Client: The target is a DUF4183 domain-containing protein from Bacillaceae: MAIIKPFLDAQRFAATIGDGTPDGDDLDFVFADTTPDAGLTAFPTVFASYNLYVNGVLQLDAESTFDGTTLTIIDGNLQNAGVPITIEFLVN

The starting antibody Fv, numbered sequentially along each chain, is: VH: EVQLQQSGAELVRPGASVKLSCKASGYSATVPSFHWVKQTPVHGLEWIGAIYPYRGYTVYNQKFKGKATLTADISSTTAYMELRSLTSEDSAVYFCISRDAINGTKYWGQGTTLTVSS VL: DIVMTQSPSSLAVSAGEKVTLSCKSSQSLSYSDDGKNDLAWYQQKPGLSPTLLIYWTSTRDSGVPDRFTGSGSGTDFTLTITSVQAEDLAVYYCKQSYSGYTFGGGTKLEIK

Predicted structure:
């Protein structure tokens, strides 16, 4: 039986749509594309979940994927590069 | 089955406005994004813009700013495009496009023919 | 804006023949890191909506027959149909999604 820790930490990574790499109609982000919270040097390898905010709005689970290195925003490649995004990992 | 059902053909006079609709059905869990494309014999296919209801933004091809206004109704899963100050250059077939985020499949509506004629 | 130029504007061939359609971009569609080219091909049969054939230059969409082959890189891309069938009567469009979305002018394919 696993014991759930009493605290979660949040690790946040900011970017804009223009910082991503187009992948057909999708948009890919790696750690180097982001401005992280102070002290972070990579996306976490172990985490409980992540939240993606596009233009300040929390996205549904099916609107992004994360493979451990690359976060992909489904259908995220557009002309307006300045739209902000935030990736928030919940780490225990 | 996912479908995009567009509103019927429109015959309008110059100077008027028209509002075209695109209703999505069959999506499992995600309110889709909607893209719009204009087709004419002279210019072929031109991307007009997109609306992302859950992402909270709308983006336009610069050529269509001021001509087109995109809106959506999340509860009915319907996108709208209003075209203003119609001229004969706005006569075209207009397509809406959406994508099922779960399986990645793209769906095109059947197209709406707009004829602007005096 | 990236301009997409297709050639020829139209052609007619006999069933069973091989055709090659050209699409050229005004700037490179290559990303230096992954070698991907954001170039797609769409087929539009008369009276119907466009359908996706090929994305990332050479990847067929689900259900697209093997006779459709995409290739190219940088600024020069081709769609090859190795044994044209009567049902391939359509206009073929390329689209770049490297910077915004831009379609080519289309190539009309007729079957004689």
């Amino acid at each position: 039986m696993a014991i759930i820790k009493p605290f979660l930490d949040a690790q946040r990574f900011a970017a804009t749509i223009g910082d991503g790499t187009p992948d057909g109609d999708d948009l890919d982000f790696v750690f180097a594309d982001t401005t992280p919270d102070a002290g972070l040097t990579a996306f976490p390898t172990v985490f409980a979940s992540y939240n993606l905010y596009v233009n300040g709005v929390l996205q549904l689970d099916a609107e992004s994927t994360f493979d451990g290195t690359t976060l992909t925003i489904i259908d995220g490649n557009l002309q307006n590069a300045g739209v902000p995004i935030t990736i928030e990992f919940l780490v225990n | 089955e996912v479908q995009l059902q567009q509103s019927g053909a429109e015959l309008v006079r110059p100077g008027a406005s028209v509002k075209l609709s695109c209703k999505a059905s069959g999506y499992s869990a995600t309110v889709p994004s909607f893209h719009w494309v204009k087709q004419t014999p002279v210019h072929g296919l031109e991307w007009i813009g997109a609306i992302y209801p859950y992402r909270g933004y709308t983006v336009y091809n610069q050529k269509f700013k001021g001509k087109a206004t995109l809106t959506a109704d999340i509860s009915s899963t319907t996108a709208y495009m209003e075209l203003r100050s119609l001229t004969s250059e706005d006569s075209a077939v207009y397509f809406c496009i959406s994508r099922d985020a779960i399986n990645g499949t793209k769906y095109w509506g059947q197209g709406t023919t707009l004829t602007v004629s005096s | 804006d990236i301009v997409m130029t297709q050639s020829p504007s139209s052609l007619a061939v006999s069933a069973g023949e091989k055709v090659t359609l050209s699409c050229k971009s005004s700037q490179s569609l290559s990303y230096s890191d992954d070698g991907k080219n954001d170039l797609a091909w769409y087929q539009q049969k008369p009276g119907l909506s466009p359908t996706l054939l090929i994305y990332w230059t050479s990847t067929r969409d689900s259900g697209v027959p093997d006779r459709f082959t995409g290739s190219g890189s940088g600024t020069d891309f081709t769609l090859t149909i190795t044994s044209v069938q009567a049902e391939d009567l359509a206009v073929y469009y390329c689209k770049q999604s490297y910077s915004g979305y831009t379609f080519g002018g289309g190539t009309k394919l007729e079957i004689k």

Consultant: All structures and binding outcomes here are computational estimates, and none has been measured.

Client: What happens with heavy R55S + heavy V59S + light D38L + light Y101W?

Consultant: This design underperforms the start in silico. Originally, heavy R55 hydrogen-bonds to target Q59 and the I74 backbone, and heavy V59 grazes target L78. Light D38 bonds to the target G24 backbone, and light Y101 to target D25. The variant cannot be placed reliably, and no single substitution can be blamed.

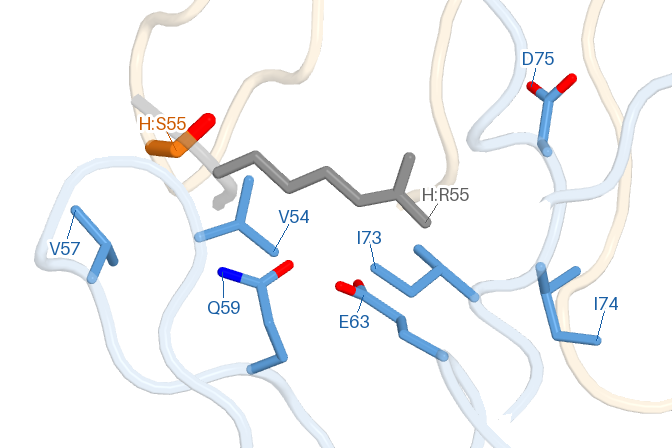
Heavy R55S is overlaid on the earlier pose near target Q59 and I74, with the old side chain gray, the new orange and target residues blue. These views use one predicted model apiece and draw its polar contacts as dashes; the discussion ignores those that don't recur across predictions.

Client: And heavy R55G + light Y101L?

Consultant: The pair is predicted to impair binding. Its placement is uncertain, but neither glycine nor leucine can supply the former side-chain hydrogen bonds to target Q59, I74 and D25.

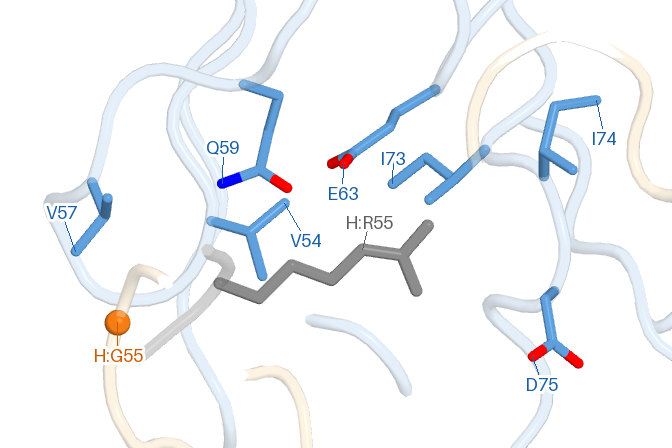
Heavy R55G is overlaid on the earlier pose near target Q59 and I74.

Client: What about heavy R55K + light Y31H?

Consultant: It also underperforms in silico, with no dependable structure. Lysine keeps the charge but lacks arginine's branched hydrogen-bonding group, while histidine shrinks the ring lying against target T21 and P22. Either could matter.

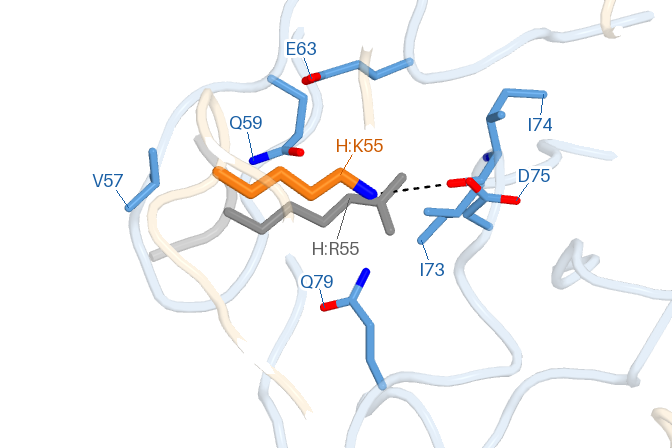
Heavy R55K appears with target Q59, E63 and I74.

Client: How does heavy R99P fare?

Consultant: Binding is predicted to suffer. The new contacts are unclear, but proline cannot replace this CDR-H3 arginine's salt bridge to target D26, and it may distort the loop.

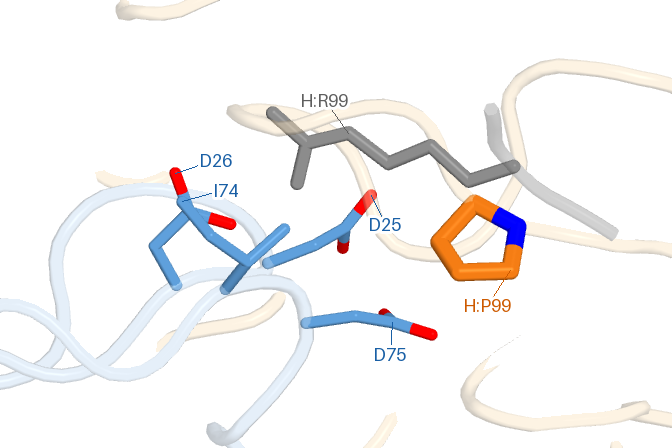
Heavy R99P is overlaid on the earlier pose near target D26 and D75.

Client: And heavy V59G?

Consultant: It underperforms in silico and yields no trustworthy pose. The valine only brushes target L78, so contacts explain little; glycine might loosen CDR-H2.

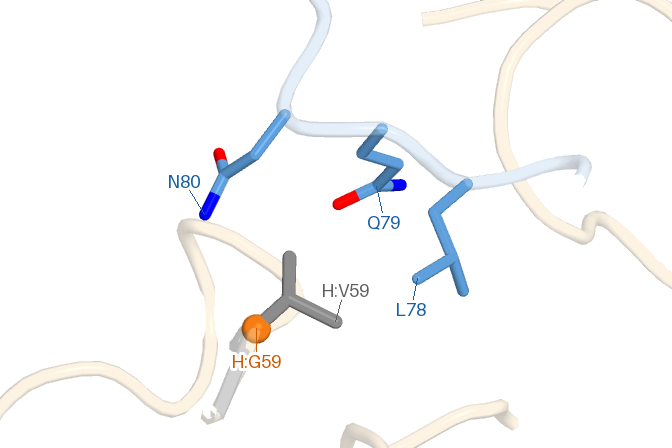
Heavy V59G is overlaid on the earlier pose near target L78 and Q79.

Client: What does heavy V31I do?

Consultant: Predicted binding is about the same. Neither side chain steadily reaches the target from CDR-H1, although light W56 loses its hydrogen bond to target D23. The start remains the best design so far.

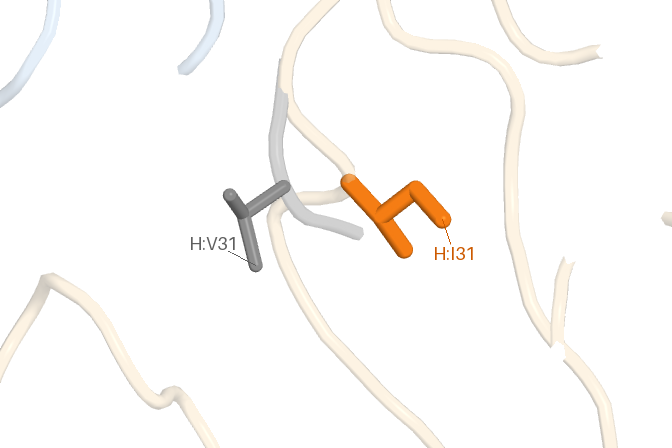
Heavy V31I is shown with the old binder overlaid on the new pose and no target residue nearby.

Client: How about heavy Y52R + light K36R?

Consultant: This pair is predicted to improve binding, and both substitutions carry forward. Heavy Y52 hydrogen-bonds to the target D75 backbone, whereas arginine forms salt bridges with target E63 and D75. Light K36 has no steady contact, but arginine there pairs with target D23 and D28. The pose shifts, and heavy R55 trades its backbone bond at target I74 for one at L58. Matching two acidic patches probably helps, though the contributions cannot be separated.

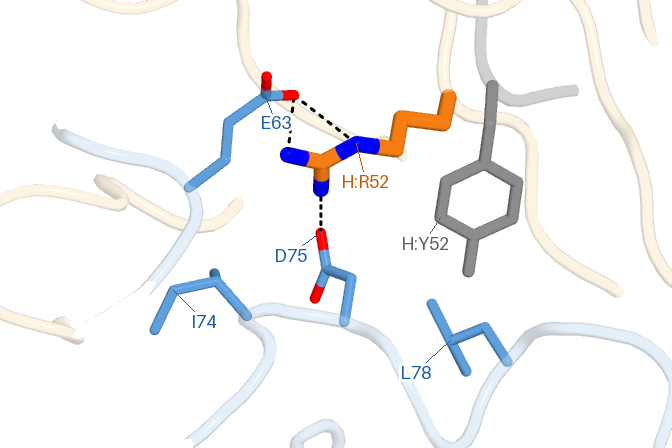
Heavy Y52R appears with target E63 and D75.

Client: On that background, what does heavy R55N do?

Consultant: It is predicted to impair binding, so arginine stays. Heavy R55 now bonds to target Q59 and the L58 backbone and forms a salt bridge with target E63. The variant's geometry is unresolved, but short, neutral asparagine probably cannot maintain that network.

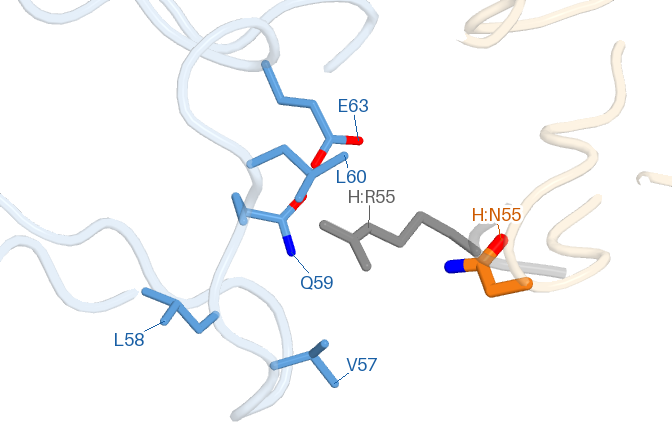
Heavy R55N is overlaid on the earlier pose near target L58, Q59 and E63.

Client: And heavy A101T + light Y31D?

Consultant: In silico it roughly ties the best design so far and is not kept. Heavy A101 grazes target A62 and I74, and threonine only I74. Light D31 retains tyrosine's packing against target T21 but loses P22, suggesting the ring is dispensable here.

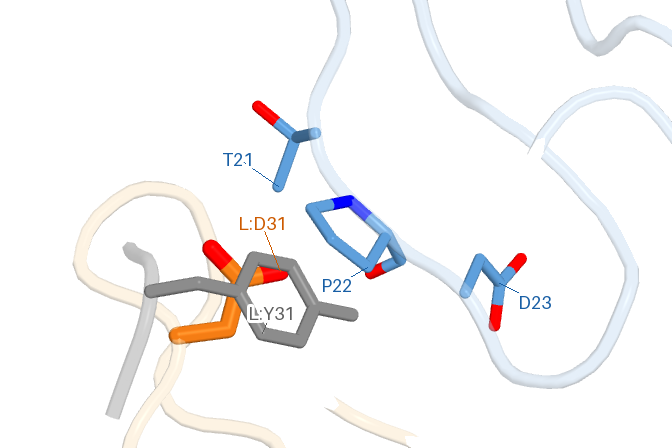
Light Y31D appears with target T21, P22 and D23.

Client: What comes of heavy R99K + light Y31R + light D38Q?

Consultant: Together they are predicted to impair binding severely. They alter the residues providing heavy-chain salt bridges to target D26 and D75, light-chain packing on target T21 and P22, and the bond to target G24. Without a reliable model of this combination, the cause stays open.

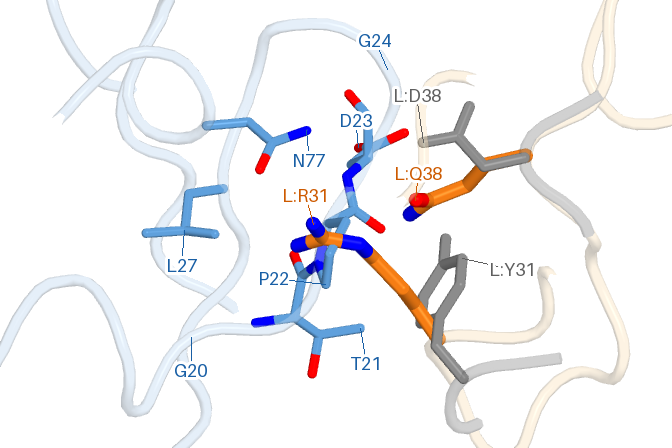
Light Y31R + light D38Q are overlaid on the earlier pose near target T21, P22 and G24.

Client: What about light S97N?

Consultant: It underperforms in silico. This CDR-L3 serine sits against target G24 while its backbone bonds to target N77. Asparagine may be too bulky, though no clear pose confirms that.

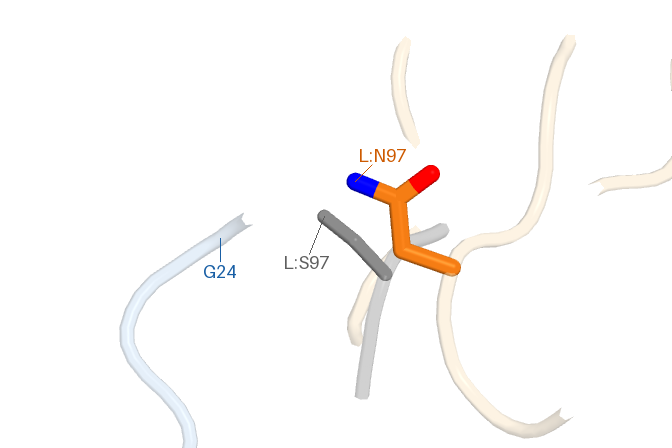
Light S97N appears with target G24.

Client: And light Y31N + light D34R + light Y101W?

Consultant: This design outperforms the best so far by a wide margin in silico, and all three substitutions stay. Light N31 still packs against target T21 and now hydrogen-bonds to the P22 backbone. Light D34 has no steady contact, whereas arginine forms salt bridges with target D23 and D28, bonds to T72 and rests on T70. Light W101 preserves tyrosine's hydrogen bond to target D25.

Reversing a charge beside an acidic patch is a plausible explanation, but it is not isolated. Meanwhile, light R36 loses target D28, light W56 loses target D23, and light D38 ends up near that same negatively charged D23.

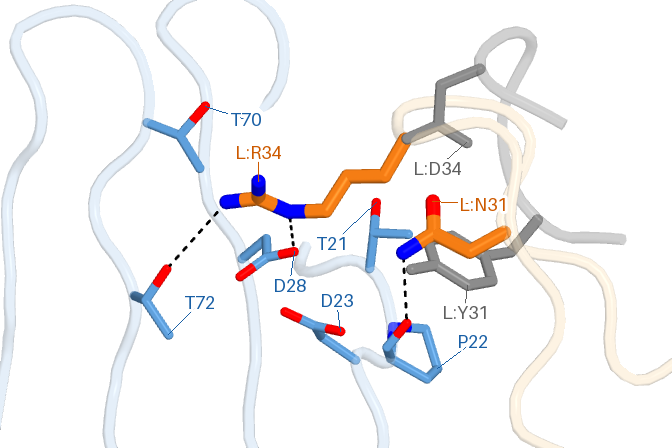
Light Y31N + light D34R appear with target P22, D23, D28 and T72.

Client: How does heavy A50I + heavy R52K + heavy R55H + light Y98I fare?

Consultant: It is predicted to impair binding and is dropped. Heavy I50 packs against target D75 and L78, where alanine only skims L78. However, heavy K52 loses the salt bridge to target D75 while keeping E63, and heavy H55 replaces its E63 salt bridge with a hydrogen bond. Light I98 keeps the backbone bond to target N77 but loses P22. Added packing may not repay the lost charge pairing.

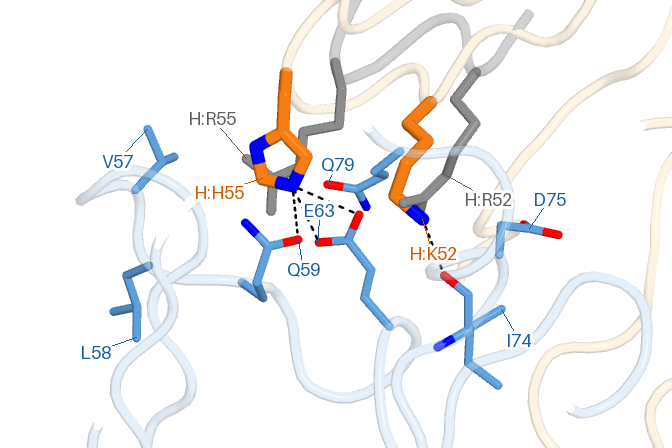
Heavy R55H + heavy R52K appear with target Q59, E63 and D75.

Client: What about light D38L alone?

Consultant: It is predicted to improve binding, giving a new best design so far. Aspartate bonds to the target G24 backbone but sits near the like charge of target D23. Leucine gives up that bond and packs against target P22, D23 and G24, probably relieving repulsion. The first design also contains this substitution, so a losing combination need not condemn its parts.

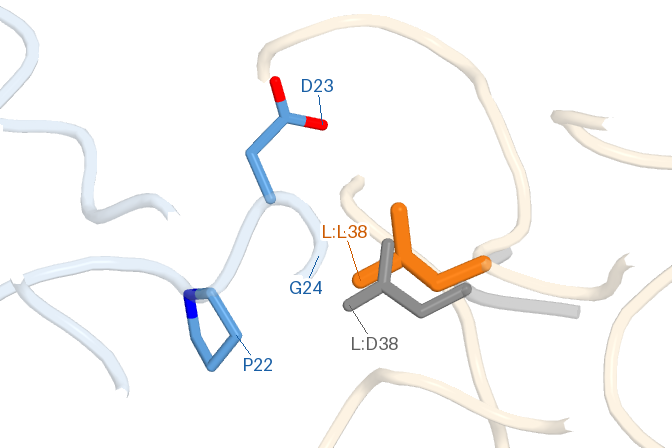
Light D38L appears with target P22, D23 and G24.

Client: And heavy V31L + heavy A101Y + heavy K106Y + light D33I?

Consultant: The set outperforms the best design so far in silico and is kept. Heavy A101 hardly reaches target I74, while tyrosine packs against I74 and D75 and hydrogen-bonds to D75. Light I33 turns a glancing contact with target T21 into packing on T21 and V30. Heavy Y106 swaps lysine's salt bridge with target D25 for a hydrogen bond, and heavy position 31 still makes no steady contact. Fuller packing may explain the gain, but no substitution earns individual credit.

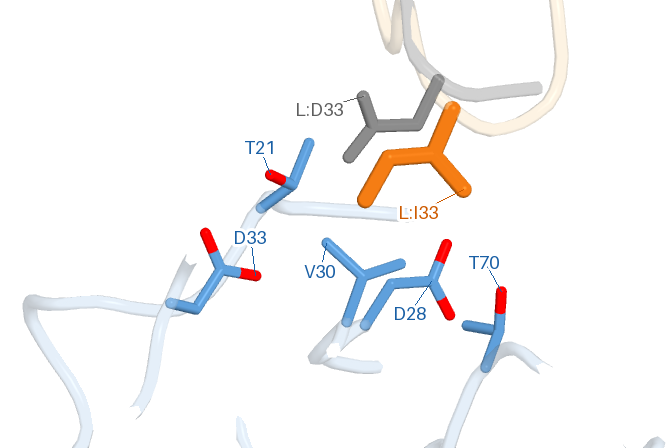
Light D33I appears with target T21 and V30.

Client: Which design is best overall?

Consultant: This last one, which far outperforms the start in silico and has a confidently modelled interface. It carries heavy V31L + Y52R + A101Y + K106Y and light Y31N + D33I + D34R + K36R + D38L + Y101W: VH: EVQLQQSGAELVRPGASVKLSCKASGYSATLPSFHWVKQTPVHGLEWIGAIRPYRGYTVYNQKFKGKATLTADISSTTAYMELRSLTSEDSAVYFCISRDYINGTYYWGQGTTLTVSS VL: DIVMTQSPSSLAVSAGEKVTLSCKSSQSLSNSIRGRNLLAWYQQKPGLSPTLLIYWTSTRDSGVPDRFTGSGSGTDFTLTITSVQAEDLAVYYCKQSYSGWTFGGGTKLEIK

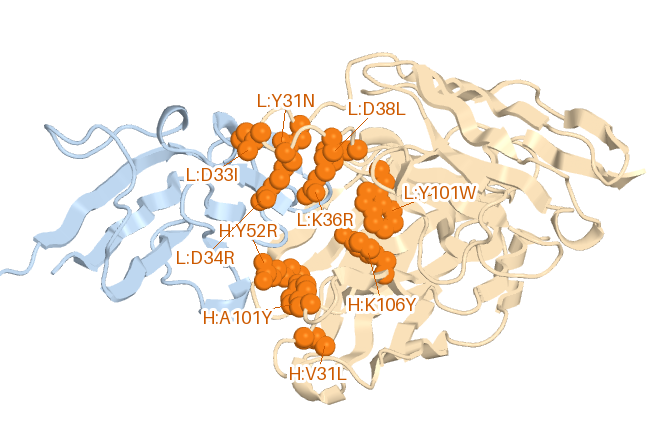
The final complex shows the target in pale blue, the binder in pale orange and the substituted side chains as orange spheres.

Client: So what does this target want from a binder?

Consultant: The predictions favor arginines facing its acidic residues: heavy R52 and R55 at target E63, heavy R99 at target D26 and D75, and light R34 and R36 at target D28 and D23, respectively. They also favor neutral hydrogen-bond donors: heavy S33 and Y101 for target D75, heavy H35, heavy Y106 and light W101 for target D25, and light N31 for target D23 and D28. Hydrophobic light I33 and L38 cover the area around target T21, P22 and V30. Among the gains, only light D38L is supported on its own.

They argue against an acidic residue at light 38, replacing heavy R55 or R99, glycine at heavy 59 and asparagine at light 97.